A two-helix minibinder against a winged helix-turn-helix regulator

We start with a 65-residue minibinder that lays two helices across a largely helical surface of its target, a winged helix-turn-helix transcriptional regulator from Pseudomonadota. All structures and binding changes here are computed, and none is confirmed by experiment.

Here is the target: MIARQMRKLFDASVGEIGITRSQWTTIAVVSGKPGATQREIAEILEMSEASAGRVIDRLCADGMLERRPKEDDRRAHTVWLTPAAAPVLEKLSTLATGHEATVFAGMSADEIDTLERLLGKVYANVTERKGENC

And here is the starting design: SSAFERFLAFLRRSRRFARLLREIAKALREGGEEEGDEERERFIEALEELADYFEDFLELFFGAA

In silico complex, binder last:
Amino acid sequence: MIARQMRKLFDASVGEIGITRSQWTTIAVVSGKPGATQREIAEILEMSEASAGRVIDRLCADGMLERRPKEDDRRAHTVWLTPAAAPVLEKLSTLATGHEATVFAGMSADEIDTLERLLGKVYANVTERKGENC
Amino acid sequence: SSAFERFLAFLRRSRRFARLLREIAKALREGGEEEGDEERERFIEALEELADYFEDFLELFFGAA
């Protein structure tokens, strides 16, 4: 129940930005690798170059990305964020951080790290125990 | 881009939590199906529900074609 409600709220917030998941994941990749080529972006997103090209074209038309020709190879284009993409990235980061704060309300960063480590120990015990106790 | 790096770190943590919770719940169900212990069953269900939560969250970011 809670997970379904949080998904609806997140979808509504992303819908207010007016971009698809393919579009915002492309923005995120370019944020992490400014000046990436269309081929590099397609590889990271595990999609065809043609599909990546269509998403990049749409984001360029929306003013979120821009293409620049490589000076030494005019068949290659590099892809860059525009200032218009910054609010989108900030909003996505805020939504993800807010989601984390909801799930781990009342826990410090150290407590969250400890929980993960302890779950890792339980995981190792139950998987190792199943393999050895037989 | 520290905002991107924080976002990516959060997604990786969410994936690790979902995996750990799912596998622990799976192992507990396989090891204890003979007893109708309500408290044990509720605990396993809680692990599965929390794993569902993290998986649904990850689906929002990576589930589109």

On the binder's first helix, F17, L20 and I24 cover a hydrophobic stretch around target L119 and Y123, while R13 and R16 pair with acidic side chains. On the second, Y53 and F57 meet target H99, and just beyond it F61 rests against target W24. We compare each variant with the best design so far, the parent.

We begin with A64V, which leaves computed binding about the same. The alanine only grazes target R21, and valine finds no lasting partner, so we keep the parent.

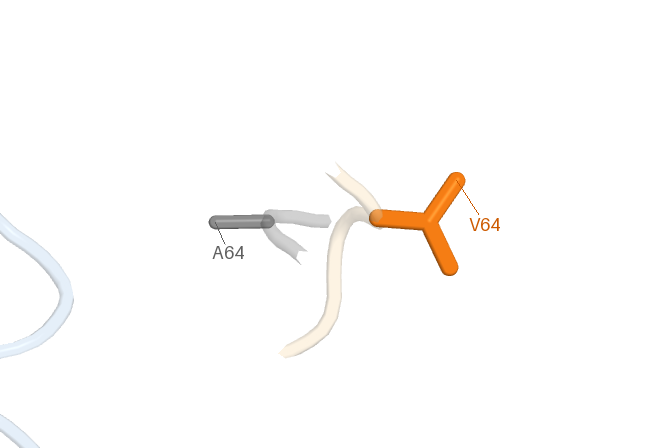
A64V, with the old side chain in gray overlaid on the new in orange; target residues, blue in other close-ups, are too distant to appear. These views use one predicted model apiece and draw its polar contacts as dashes; the discussion ignores those that don't recur across predictions.

E59Y also makes little difference to predicted affinity. A backbone hydrogen bond to target R21 gives way to a glancing contact, and the mutation is set aside.

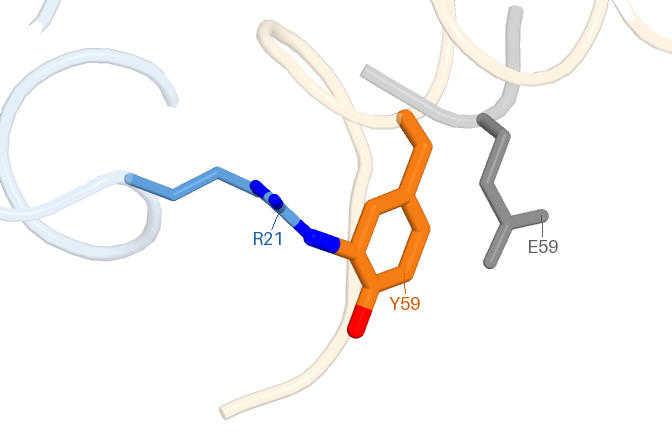
E59Y beside target R21.

R13W with F57H is predicted to bind worse. In the parent, R13 forms salt bridges with target D113 and E116, which tryptophan cannot do, and F57 leans on target H99. The variant has no reliable pose, so either mutation could be responsible.

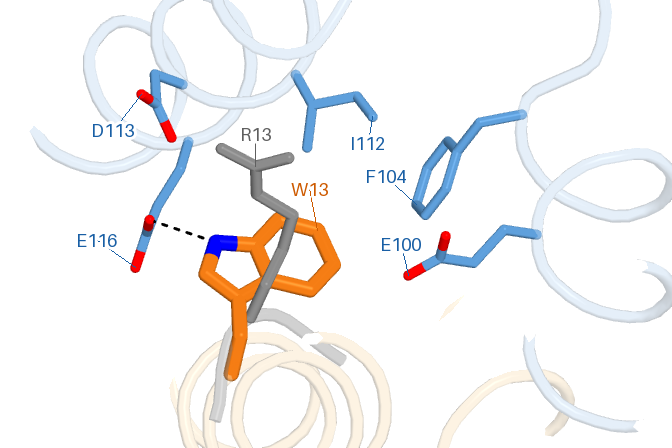
R13W near target I112, D113 and E116.

With Y53E and L60M, computed binding goes up. Glutamate keeps the tyrosine's hydrogen bond to target H99 and adds others to the backbone of target I2 and A3, plausibly because a carboxylate suits the exposed amides at a helix's start. Methionine retains the leucine's contacts and reaches target L95. The pair shares the credit and enters the parent.

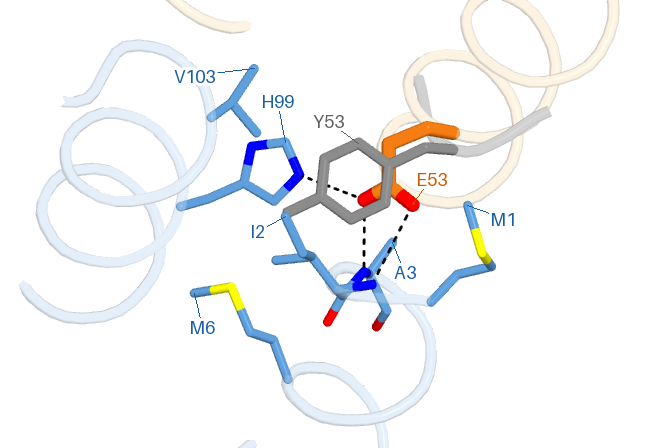
Y53E among target I2, A3 and H99.

L28D, F57L and F62K together underperform badly in silico, and no dependable pose emerges. Charges replace hydrophobic side chains that brushed target V126 and lay against target L45, while the ring at target H99 disappears. Any of these could be costly.

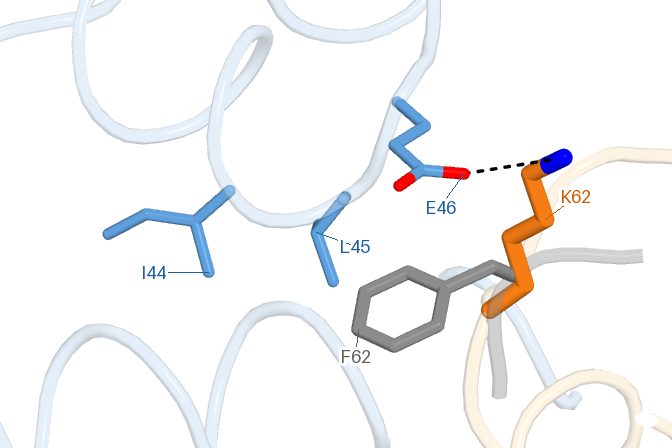
F62K beside target I44, L45 and E46.

For R16G, F17L and L20R, predicted affinity is far lower. The new contacts are uncertain, but the old residues supplied a salt bridge to target E116 and packing around target L119. Glycine may also loosen the helix.

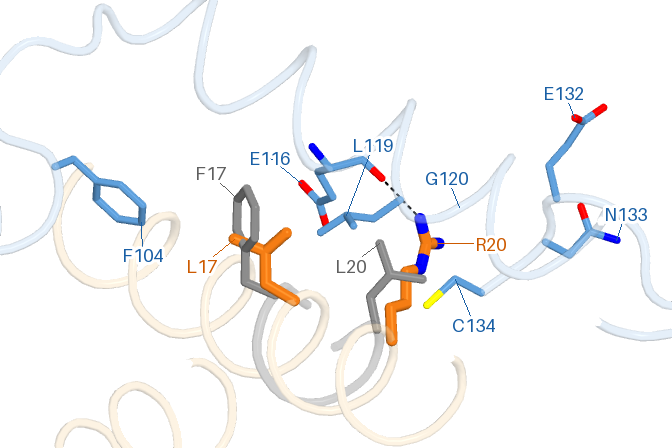
L20R and F17L near target F104, E116 and L119.

The combination of R13Q, F57V and F61M is predicted to bind much more weakly. It removes the charge facing target D113 and the rings against target H99 and W24. With no trustworthy pose, we cannot tell what replaces them.

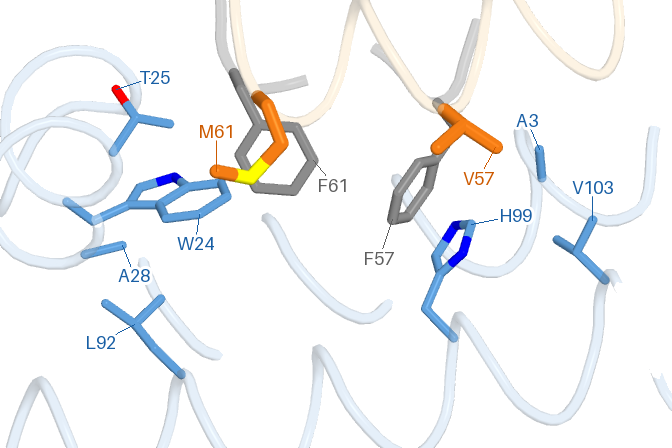
F61M and F57V with target W24, L92 and H99.

Next, E23P with F57D underperforms in silico. Proline still touches target Y123, though it may strain the helix. Aspartate hydrogen-bonds to target H99, but binder E53 loses its own bond to that histidine, suggesting that the two acids compete.

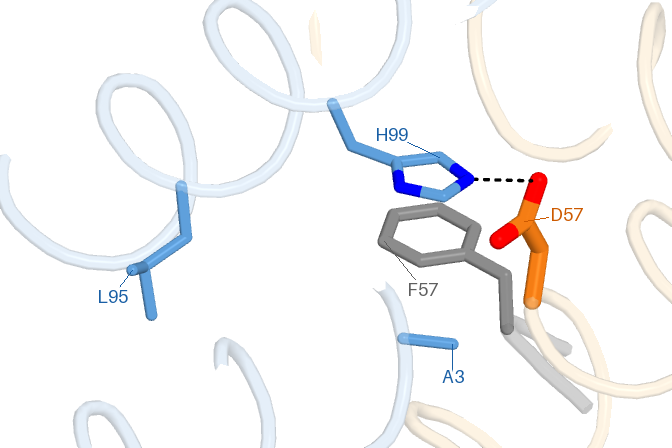
F57D near target A3, L95 and H99.

F62P is predicted to bind more tightly. The phenylalanine sat against target L45, whereas proline only skims that area. However, binder F10, F57 and F61 gain contacts with target T97, A96 and L92, respectively, so a stiffer loop may seat other side chains better. We carry P62 forward.

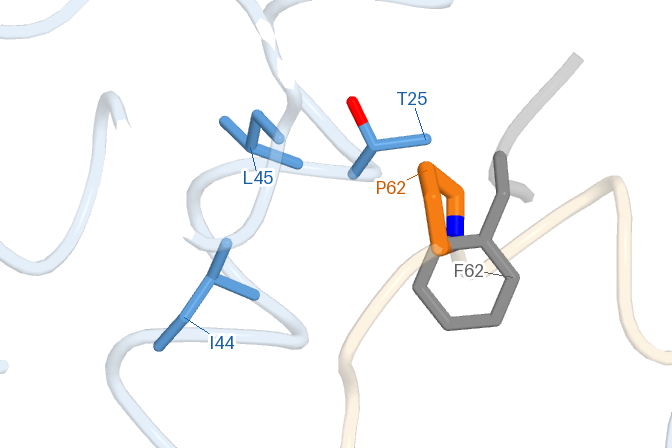
F62P beside target T25, I44 and L45.

Computed binding drops sharply with F7L, E53K and D56N, and the binder cannot be placed reliably. F7 had covered target L92, S93 and A96, while D56 hardly reached the target. Lysine probably suits the helix start held by E53 poorly, but its effect is not isolated.

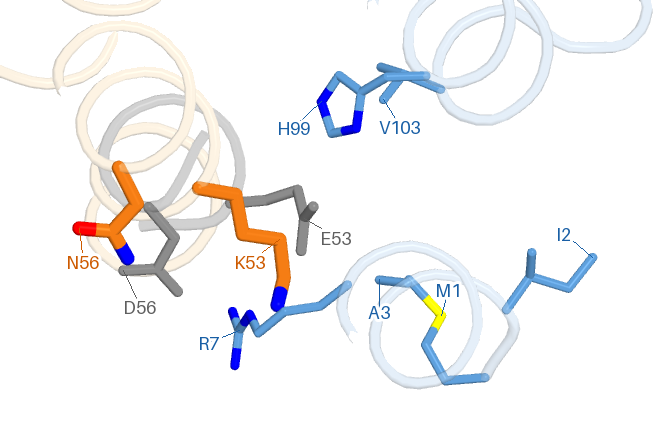
E53K and D56N near target M1, I2, A3 and H99.

L8D, F17L and M60E are predicted to bind far worse, with no credible pose. L8 was peripheral, but F17 nestled among target F104, L115 and L119, and M60 touched target R7, W24 and L95. Shrinking one anchor and charging another may spoil that packing.

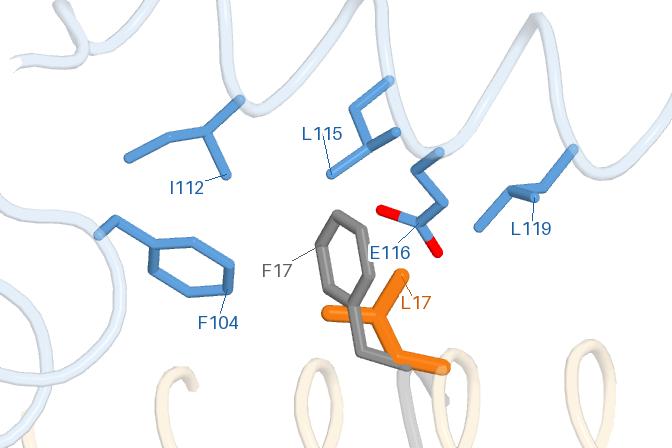
F17L among target F104, L115 and L119.

With D56I, predicted affinity holds about level. Isoleucine settles against target M1, A3 and R4, where aspartate made little contact, while binder E53 loses its hydrogen bond to target M1. These effects may cancel, and D56 stays.

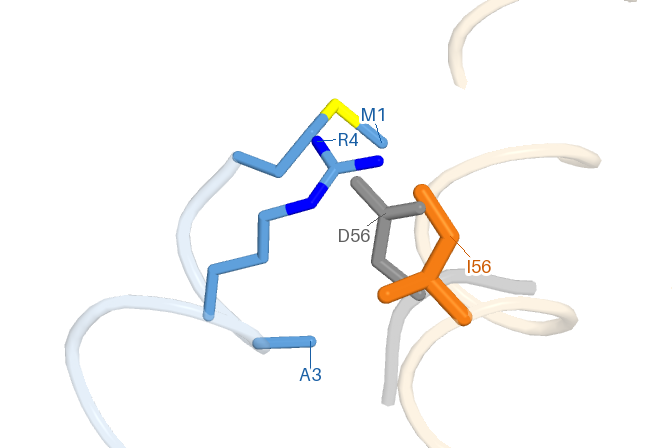
D56I beside target M1, A3 and R4.

The variant with R19E, L20M and D52N outperforms the parent in silico. Glutamate keeps the hydrogen bond to target Y123 and adds packing there. Flexible methionine retains target L119 and Y123 and extends to E116. Binder position 52 has no stable contact before or after. All three go forward, their separate contributions unknown.

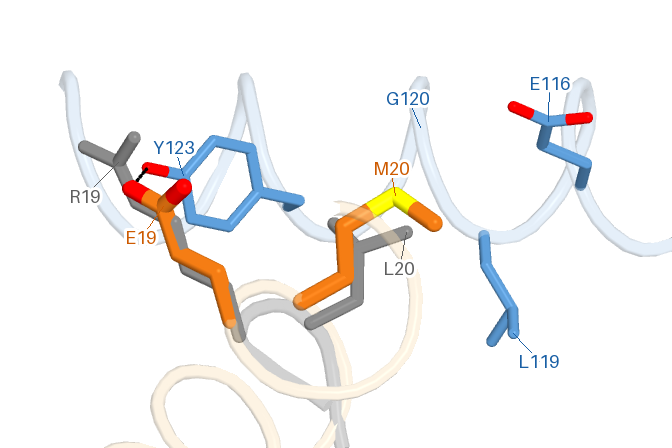
L20M and R19E with target E116, L119 and Y123.

F61L alone sends computed binding steeply down. Phenylalanine fitted against target W24, L92 and L95, while leucine merely brushes target T25. This site appears to need a large, flat ring, with hydrophobicity alone being insufficient.

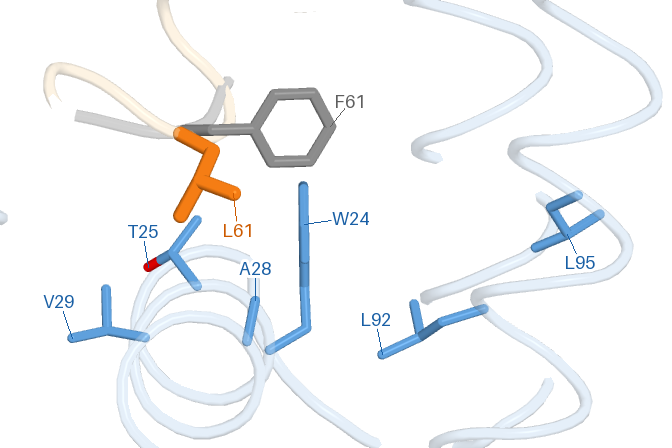
F61L among target W24, T25, L92 and L95.

R13K, E19D and F54N give much lower predicted affinity and leave the pose unresolved. R13 had paired with target E100, D113 and E116, E19 with target Y123, and F54 lay against target H99, V103 and F104. The first two mutations preserve charge but alter reach, and the third makes a hydrophobic position polar. Each may contribute.

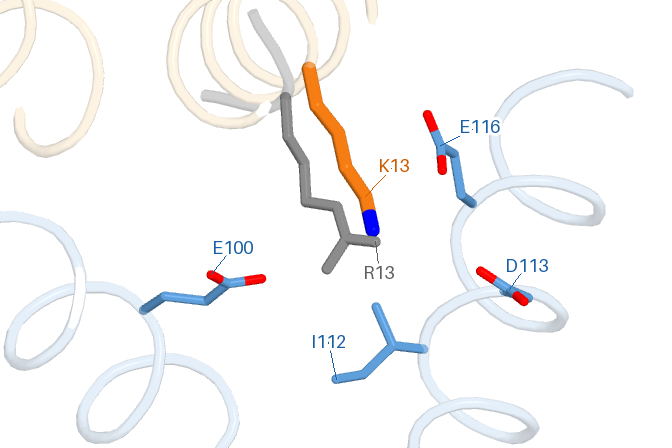
R13K near target E100, D113 and E116.

F4V is predicted to bind better. The phenylalanine touched target S31, and valine instead meets target L89. Binder A3 also reaches L89, binder R6 gains a salt bridge to target E90, and binder F7 picks up target A28. Perhaps the smaller side chain lets this end of the helix settle. This becomes the parent.

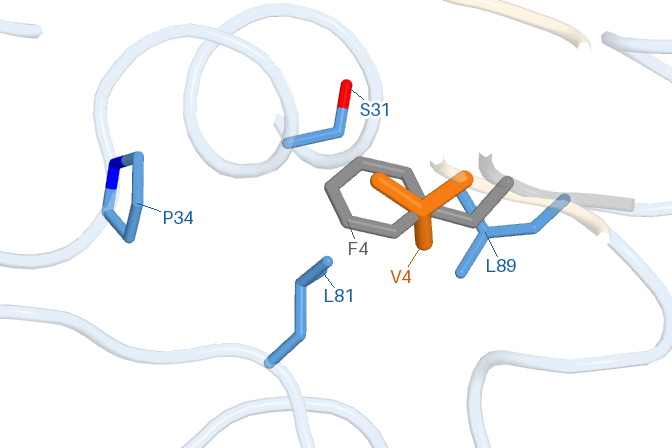
F4V with target S31, L81 and L89.

With F7M and F57W, computed binding goes down. Tryptophan keeps the same neighbors as phenylalanine, but methionine loses target A28 and S93, and the salt bridge to target E90 disappears. That hints at a looser first helix, though either mutation could cause it.

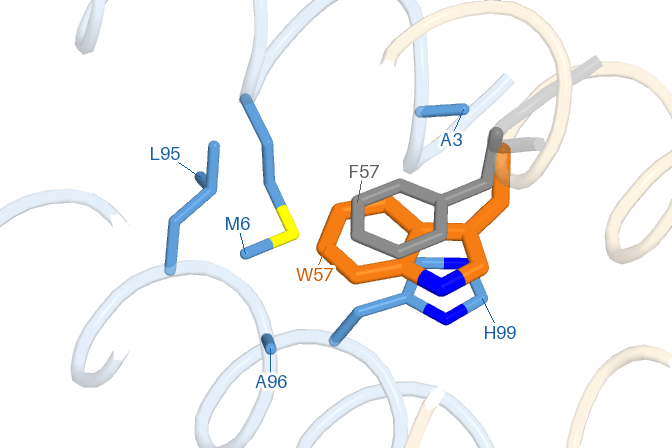
F57W among target A3, L95, A96 and H99.

A64L performs about like the parent in silico and is not kept. Leucine makes fuller contact than alanine, against target A28, V29 and G32, but binder F61 loses target L95, possibly offsetting the gain.

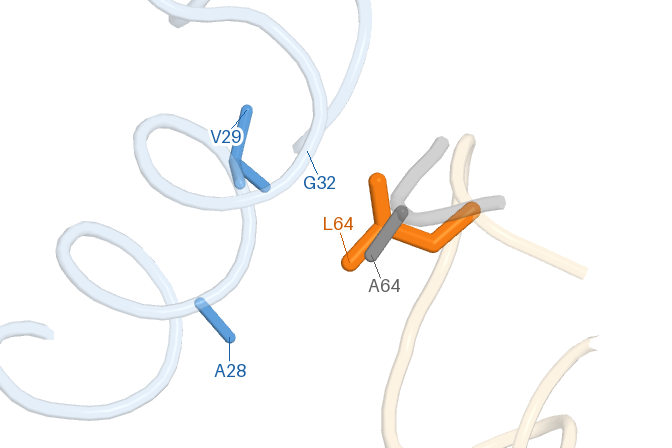
A64L beside target A28, V29 and G32.

L8E, R16L and F17Y together are predicted to bind more weakly. Glutamate trades packing for hydrogen bonds at target S31 and G32, leucine gives up the salt bridge to target E116, and tyrosine loses target I112, L115 and L119. Its hydroxyl may fit that hydrophobic site poorly.

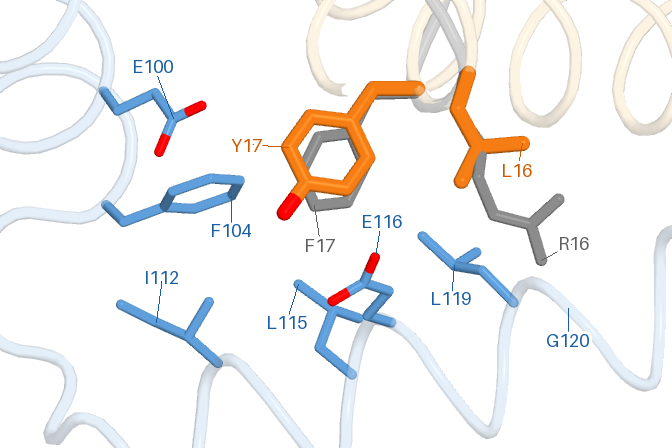
F17Y and R16L near target F104, E116 and L119.

The best design therefore carries F4V, R19E, L20M, D52N, Y53E, L60M and F62P. It has a confidently modelled interface and is predicted to bind far better than the start.

Its sequence is: SSAVERFLAFLRRSRRFAEMLREIAKALREGGEEEGDEERERFIEALEELANEFEDFLEMFPGAA

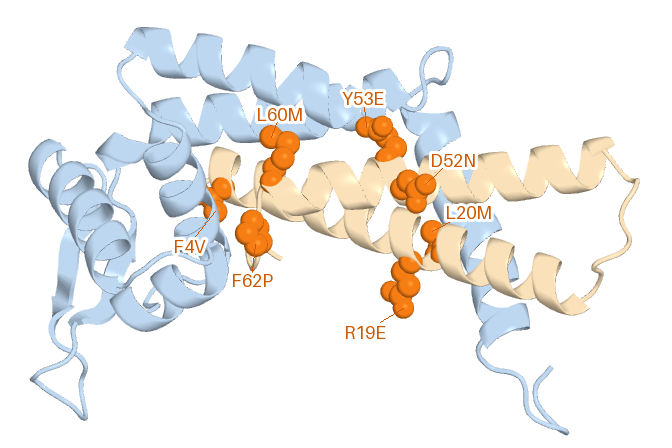
The final complex, with the target pale blue, the binder pale orange and the mutated side chains as orange spheres.

So what does this target want? The predictions favor phenylalanine anchors, most clearly binder F61 against target W24, L92 and L95. They also favor keeping F17 by target F104 and L119, F54 and F57 by target H99, and F7 by target A96, although those positions change only in combination.

Around that core, the favored design places R6, R13 and R16 opposite target acids, E53 at the target's N-terminal backbone and H99, E19 at target Y123, and flexible methionines at binder positions 20 and 60. At the edges, valine at 4 and proline at 62 are preferred to phenylalanine, while extra hydrophobic contact at 56 or 64 brings no clear predicted gain. Above all, the predictions argue against shrinking the ring at 61 and, more tentatively, against putting polar groups at the other aromatic anchors, removing the arginine salt bridges or reversing the charge at 53.